Researcher: The target is a bacteriophage protein from Burkholderiaceae: MNVVEIKSCESQTTLSLSLYSGDEDEVRFLATISGAPFTGEILASTYVSGPPTALFDAMAASWTGWSGPKCWHAIDGELPLTATTTSLGKVTLIVEMRAASGDYTDTATATLKLEAGSLDRIADDVRSLFSA

The starting antibody Fv, numbered sequentially along each chain, is: VH: QVQLVQSGAEVKKPGASVKVSCKASGYTFTDYTMHWVRQAPGQGLEWMGYINLFWGYKSYHQNFKDRVTMTRDTSISTAYMELSRLRSDDTAVYYCARTPDSPDLRLFMVIWGQGTTVTVSS VL: DIVMSQSPSSLSASVGDRVTITCKSSQSIYYRTRNKDALAWYQQKPGKSPKLLIYWASTRLSGVPDRFSGSGSGTDFTLTISSLQPEDFATYYCQQARRKWTFGQGTKLEIK

Modelled complex:
Amino acid sequence: MNVVEIKSCESQTTLSLSLYSGDEDEVRFLATISGAPFTGEILASTYVSGPPTALFDAMAASWTGWSGPKCWHAIDGELPLTATTTSLGKVTLIVEMRAASGDYTDTATATLKLEAGSLDRIADDVRSLFSA
Amino acid sequence: QVQLVQSGAEVKKPGASVKVSCKASGYTFTDYTMHWVRQAPGQGLEWMGYINLFWGYKSYHQNFKDRVTMTRDTSISTAYMELSRLRSDDTAVYYCARTPDSPDLRLFMVIWGQGTTVTVSS
Amino acid sequence: DIVMSQSPSSLSASVGDRVTITCKSSQSIYYRTRNKDALAWYQQKPGKSPKLLIYWASTRLSGVPDRFSGSGSGTDFTLTISSLQPEDFATYYCQQARRKWTFGQGTKLEIK
Repeated sequence: MNVVEIKSCESQTTLSLSLYSGDEDEVRFLATISGAPFTGEILASTYVSGPPTALFDAMAASWTGWSGPKCWHAIDGELPLTATTTSLGKVTLIVEMRAASGDYTDTATATLKLEAGSLDRIADDVRSLFSA
Repeated sequence: QVQLVQSGAEVKKPGASVKVSCKASGYTFTDYTMHWVRQAPGQGLEWMGYINLFWGYKSYHQNFKDRVTMTRDTSISTAYMELSRLRSDDTAVYYCARTPDSPDLRLFMVIWGQGTTVTVSS
Repeated sequence: DIVMSQSPSSLSASVGDRVTITCKSSQSIYYRTRNKDALAWYQQKPGKSPKLLIYWASTRLSGVPDRFSGSGSGTDFTLTISSLQPEDFATYYCQQARRKWTFGQGTKLEIK
């Protein structure tokens, strides 16, 4: 699996994840937002934080809903992922992209709506991507 | 105020295992990383590995990879380090050390436990 | 492993002296995302846990006196204490965080 695409069920907004490089300590991966009013990408690292696999696995395991946010972020804060649920079997996934260097404060934010019934497939795809 | 409180001193024979605990107090569940560092008598600091406290990801130094297991119990804010097949040169003070949930400081060991003396003698 | 070599191994100095401790890494510890070197300095007194002084090579942790400063880049790093105080007699360690974590062997700073 070379690319995972996670498409919002309520818009064209798509989060794409693809591997960039890796070693025993980290995997670097490209996160891309497309189909929104903007296109953006950031290179993120699994160093210390581990891969986002755990977030998507936790979402799928709690497919009936959960209270509060479930969060994953790269260690330097370049890619915060936040997932919350609604009472209607939907998940709101907020994707932030941040410059991690220097004094930069620029950010971009995209919101995806995911069907609860899609969470198992999404988690499987993400796990397969980071299992190399 | 955040504190790390470690379990008490241990005396072990060669070949045994030791499990040291490190309990965080005054703390929210947003912290990600607990490191384990040891110091043999009269020697320098030696990094053993880390565990991510939220998701459980871990990475061990090559010298300990086959003998160390790091775990955590998020319900009681406690991390554990277990070292098996103990040798006399494993005699040391074992520290837990935590990174804060600040992007600028996440690579660095800011909060340290008091240390746990483990003595391995025949 | 990235090996961290400190110099000197021990040092005798008097209160008020300016002291310099060096640390050399066996390879670059540059952290691209932060555009900084992943280097820290710790102080440890006998029987006590280490305390972080400097991170990102030159950034002082909040609460650390301004007589402590870090400098250097690439593979060569320096901790400077501009005017020693009685409480500064301790062992000092550098540490890299770019490829796992490794400490230097330490520099024991003793009162003359």

Modeller: Every structure and outcome here is predicted, and none comes from measurement.

Researcher: What do heavy Y57K and light K100R do to the starting design?

Modeller: It ranks lower. Heavy Tyr57 lies against target Ser49 to Pro51 and Ala54, making backbone hydrogen bonds, while light Lys100 meets target Asp25 and Tyr47. The variant cannot be placed reliably, so neither swap can be singled out.

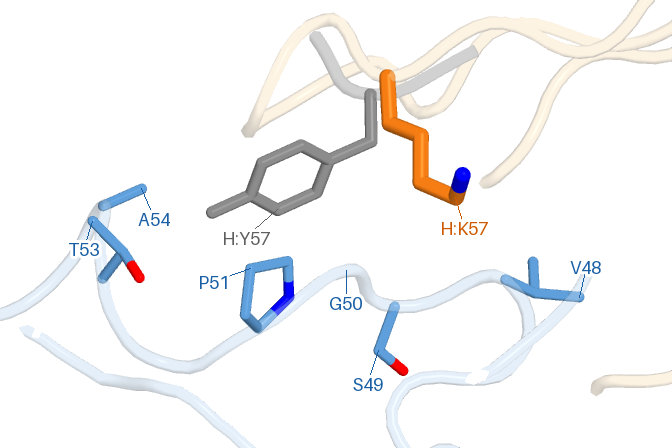
Heavy Y57K beside target Ser49, Gly50, Pro51 and Ala54, with the old side chain gray, the new one orange and target residues blue. These views use one predicted model apiece and draw its polar contacts as dashes; some don't hold up in repeat predictions, and the text doesn't count them.

Researcher: What about heavy T33R with heavy Y57R?

Modeller: That ranks far lower. Heavy Thr33 normally touches target Val48, next to the stretch under heavy Tyr57. Long, charged arginines may suit this uncharged loop poorly, though their positions are uncertain.

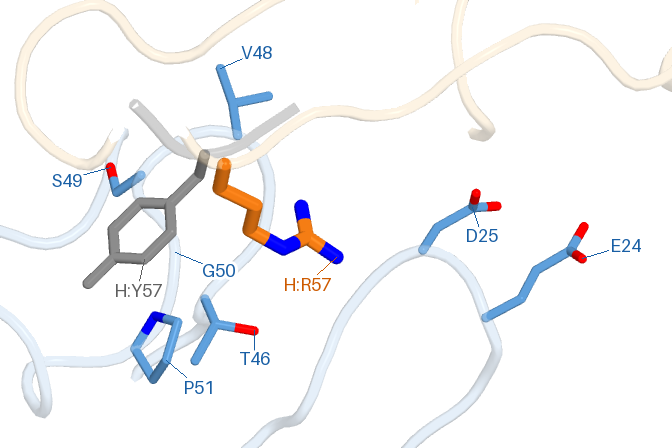
Heavy Y57R, laid onto the earlier pose, near target Val48 to Pro51.

Researcher: And heavy F54Q alone?

Modeller: It ranks higher and becomes the working design. The phenylalanine only grazes target Cys71, and the glutamine grazes target His73. Elsewhere, light Thr33 gains a hydrogen bond to target Asp76, although it and light Arg34 lose packing there. A polar side chain may suit this lightly contacting position better.

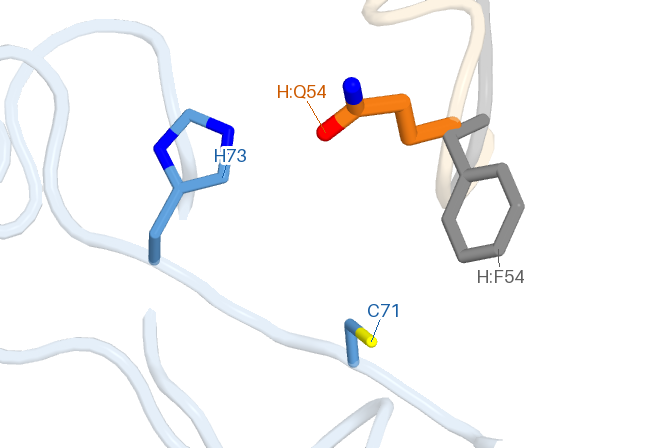
Heavy F54Q with target Cys71 and His73.

Researcher: How does heavy Y57R fare alongside light R34W?

Modeller: The pair ranks far lower. Heavy Tyr57 covers target Gly50 and Pro51, whereas arginine keeps only Gly50. Light Trp34 turns a faint contact with target Asp76 into a hydrogen bond, and contacts around target Tyr47 shift. Losing the ring against proline is a plausible cost.

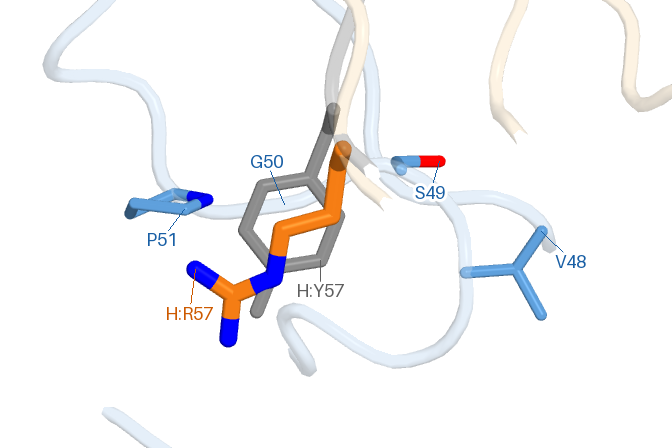
Heavy Y57R beside target Val48 to Pro51.

Researcher: Suppose the rings grow, with heavy Y50W and heavy Y57W.

Modeller: The result ranks far lower. Heavy Tyr50 rests on target Val48, and heavy Tyr57 on target Gly50 and Pro51. No dependable arrangement emerges with the tryptophans, so crowding is only a guess.

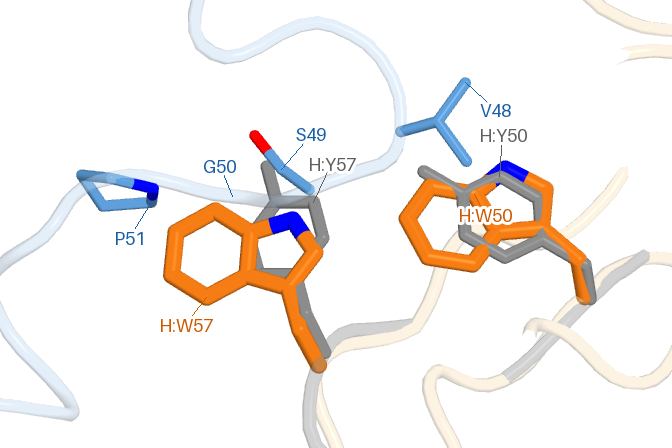
Heavy Y50W and Y57W, superimposed on the earlier pose, with target Val48 to Pro51.

Researcher: What comes of heavy W55L with light Y31H?

Modeller: This round ranks far lower too. Heavy Trp55 covers target Ala54, Leu55 and Ala58 on a helix and bonds to the backbone of target Cys71. Light Tyr31 touches target Tyr47 and hydrogen-bonds to target Asp76. The smaller replacements may sacrifice these contacts, but the modelled complex is too uncertain to tell.

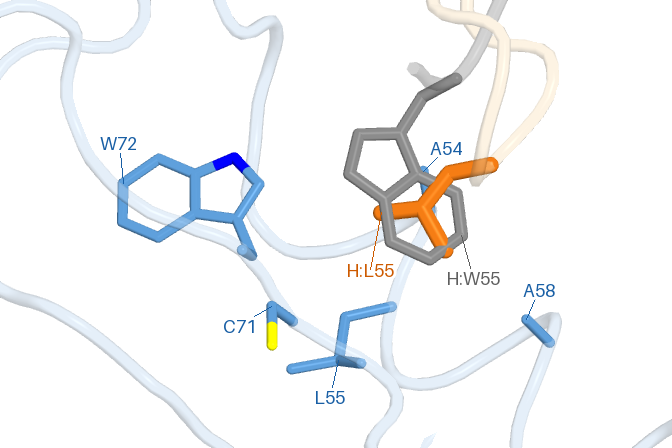
Heavy W55L with target Ala54, Leu55, Ala58 and Cys71.

Researcher: And heavy W55R with heavy R106M?

Modeller: It ranks about level, so the working design stays. Heavy Arg55 leaves the helix for target Trp72. Heavy Met106 still touches target Ile75 but loses arginine's backbone bond there and its contact with target His73. New salt bridges, from light Arg99 to target Glu26 and light Lys100 to target Glu24, may compensate.

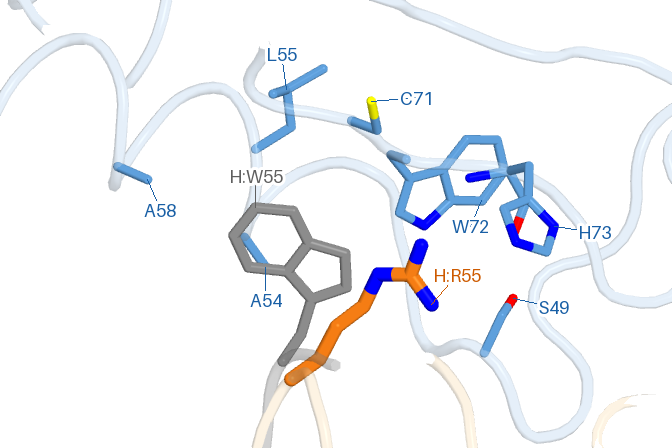
Heavy W55R among target Ala54, Leu55, Ala58 and Trp72.

Researcher: Where do light Y31A and light R32Y land?

Modeller: They rank lower. Light Tyr32 removes a positive charge near target Arg28 and touches target Leu43, but light Ala31 gives up the tyrosine's contacts with target Tyr47 and Asp76. That loss probably outweighs any relief from repulsion.

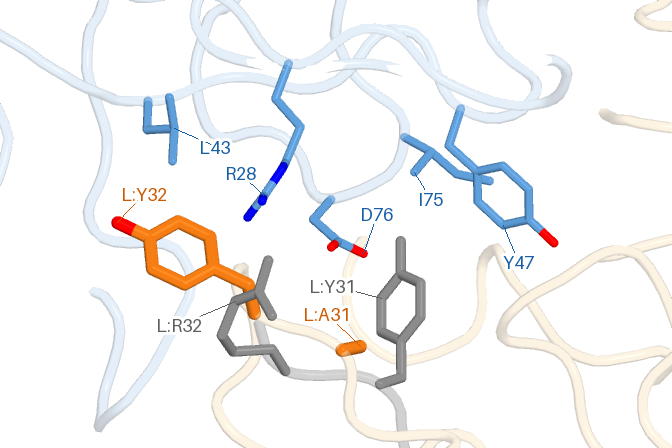
Light Y31A and R32Y with target Arg28, Leu43, Tyr47 and Asp76.

Researcher: What about heavy P103I with light R32D?

Modeller: Together they rank higher, and both join the working design. Heavy Ile103 rests against target Asp76, where proline has no lasting contact. Light Asp32 replaces repulsion from target Arg28 with a salt bridge. Both the added packing and the matched charge could contribute.

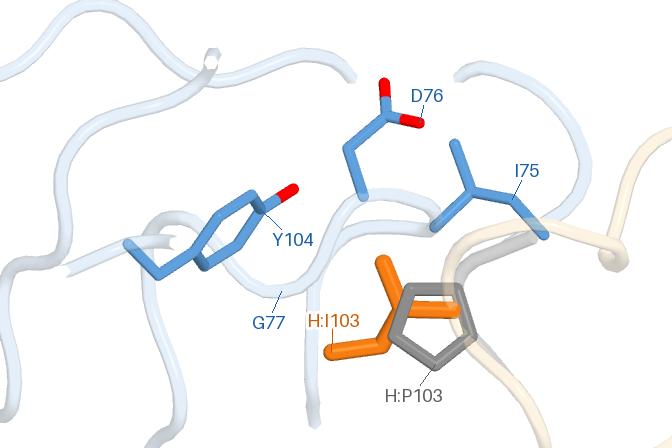
Heavy P103I near target Ile75, Asp76 and Gly77.

Researcher: How do heavy N52Q and light W101F compare?

Modeller: The variant ranks higher, and both swaps carry forward. Heavy Gln52, like the asparagine, only brushes target Val48 and Ser49. Light Phe101 keeps tryptophan's packing on target Val48 but not Tyr47. Target Val48 also gains contact with heavy Tyr57 and loses its backbone bond to heavy Tyr50. These contacts don't clearly explain the gain.

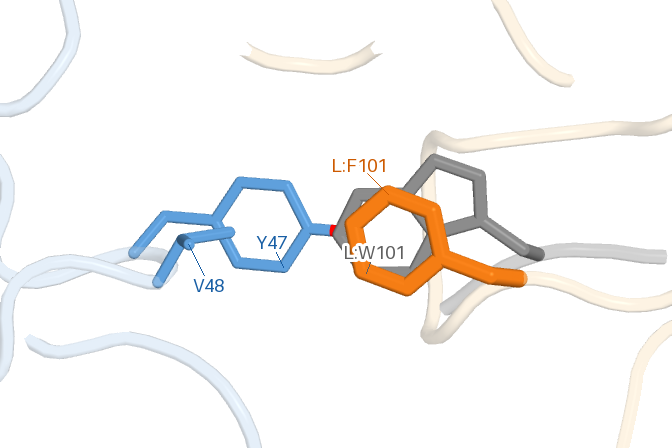
Light W101F beside target Tyr47 and Val48.

Researcher: And heavy T33Y with heavy S59D?

Modeller: That combination ranks lower. Heavy Tyr33 extends threonine's contact with target Val48 to Ser49 and Ile75. However, heavy Asp59 replaces a neutral side chain near target Asp25, and light Arg99 and Lys100 lose salt bridges to target Glu24 through Glu26. Adding acid beside an acidic patch is the likelier problem.

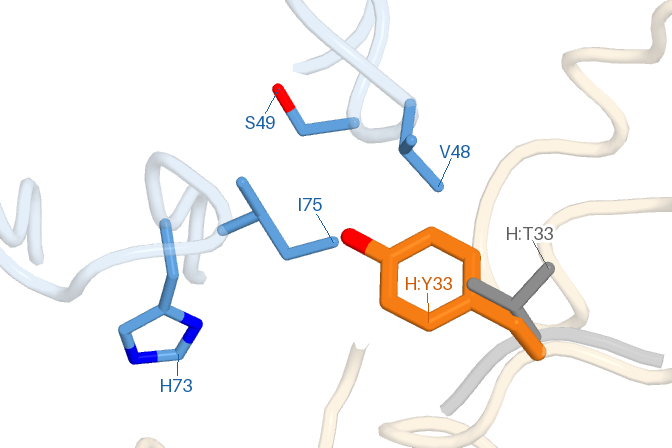
Heavy T33Y with target Val48, Ser49 and Ile75.

Researcher: What happens with heavy Q54L and light R99K?

Modeller: The ranking hardly moves, and neither is kept. Heavy Gln54 by now hydrogen-bonds to the backbone of target Cys71, which leucine merely skims. Light Lys99 retains arginine's salt bridge to target Asp23 but not Glu26. Those lost contacts appear dispensable.

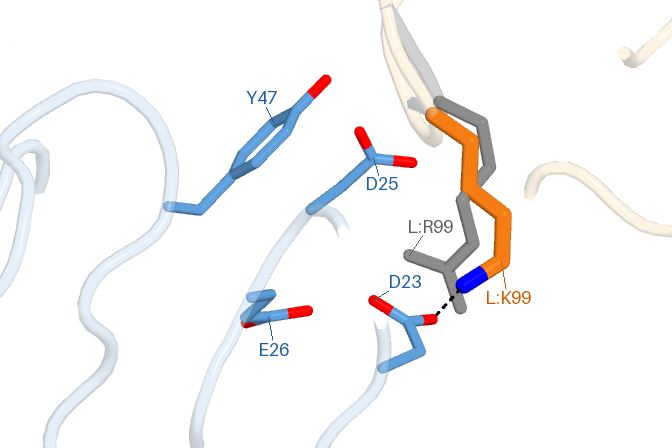
Light R99K near target Asp23, Asp25 and Glu26.

Researcher: Take heavy R106P with light A97S.

Modeller: They rank about even with the working design, which stands. Heavy Pro106 keeps the packing on target Ile75 without arginine's hydrogen bonds to target His73 and Ile75, suggesting packing may suffice. Light residue 97 bonds to target Tyr47 through its own backbone, as either alanine or serine.

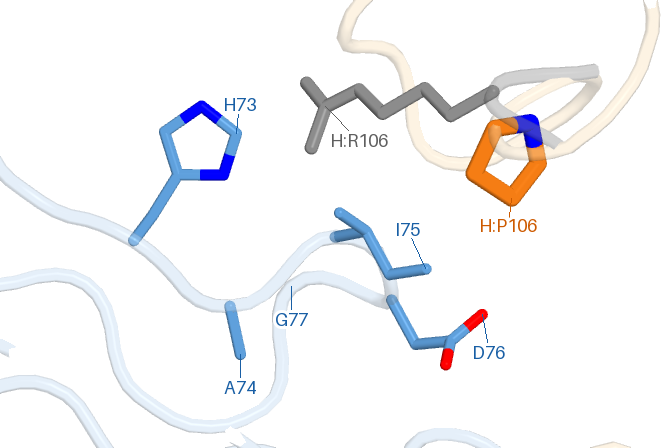
Heavy R106P beside target His73 to Gly77.

Researcher: And light A97Y with light R99H?

Modeller: Again the rank is essentially unchanged, and neither carries forward. Light Tyr97 preserves the backbone bond to target Tyr47, while light His99 loses the salt bridges to target Asp23 and Glu26. Both positions seem tolerant, though a regained bond from heavy Tyr50 to target Val48 may offset a loss.

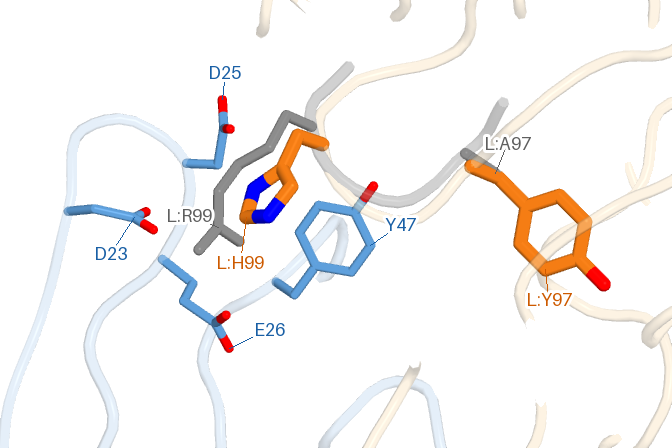
Light A97Y and R99H with target Asp23, Glu26 and Tyr47.

Researcher: What do heavy D31S and light D32E give?

Modeller: A similar rank, leaving the working design in place. Heavy Ser31 still touches target His73 but drops the hydrogen bond. Light Glu32 loses the salt bridge to target Arg28 and approaches negatively charged target Glu26. Light Arg98 is no longer close to target Arg28, which may balance this.

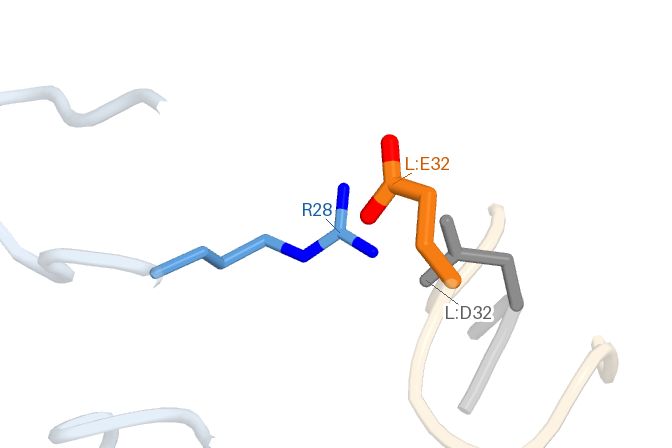
Light D32E with target Arg28.

Researcher: How about light F101Y alone?

Modeller: It ranks lower. Phenylalanine sits against target Val48, whereas tyrosine makes only glancing contact with target Tyr47 and Val48. Since the larger tryptophan also packs here, the hydroxyl's polarity or placement seems a likelier cause than size alone.

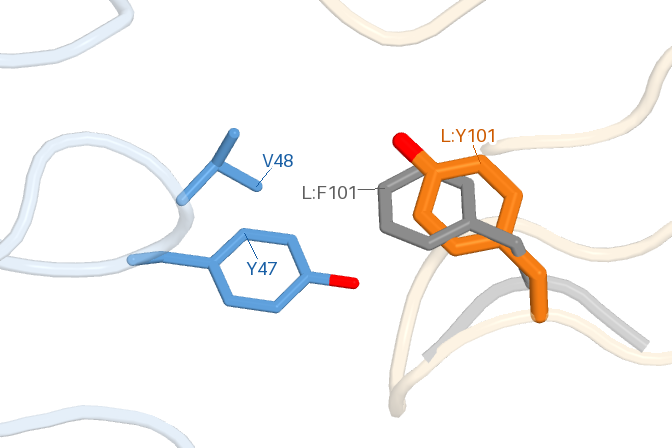
Light F101Y next to target Tyr47 and Val48.

Researcher: Which design ranks highest overall?

Modeller: The one carrying heavy N52Q, F54Q and P103I with light R32D and W101F, which ranks far higher than the start: VH: QVQLVQSGAEVKKPGASVKVSCKASGYTFTDYTMHWVRQAPGQGLEWMGYIQLQWGYKSYHQNFKDRVTMTRDTSISTAYMELSRLRSDDTAVYYCARTPDSIDLRLFMVIWGQGTTVTVSS VL: DIVMSQSPSSLSASVGDRVTITCKSSQSIYYDTRNKDALAWYQQKPGKSPKLLIYWASTRLSGVPDRFSGSGSGTDFTLTISSLQPEDFATYYCQQARRKFTFGQGTKLEIK

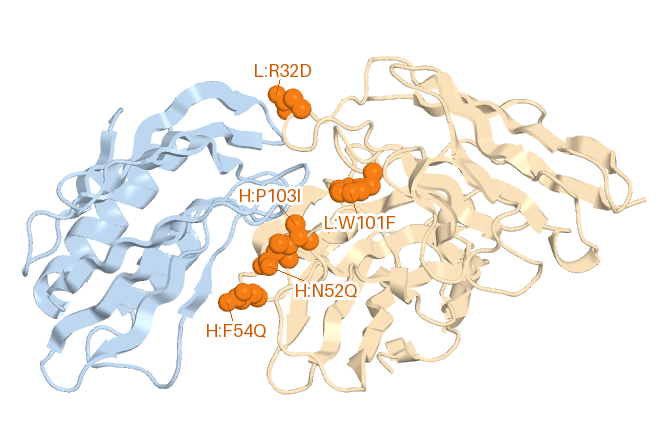
The whole final complex, with the target pale blue, the binder pale orange and side chains that differ from the start as orange spheres.

Researcher: So what does this target want from a binder?

Modeller: The predictions favor aromatic cover for the target loop from Tyr47 to Pro51: tyrosines at heavy 50 and 57 and phenylalanine at light 101, supported by heavy Thr33 and Leu107. Around target Ile75 and Asp76, they favor light Tyr31 and packing from heavy 103 and 106. Heavy Trp55 covers the target helix, although a variant with arginine there holds level, and glutamine is preferred to phenylalanine at heavy 54.

They also favor matched charges, with light Asp32 facing target Arg28 and basic residues at light 98 to 100 facing target Asp23 to Glu26. Light 97 and 99 tolerate variety.

The predictions argue against tyrosine at light 101, acid at heavy 59, and replacing heavy Tyr57 or light Tyr31. Only the first warning rests on an isolated swap; the others are inferred from pairs.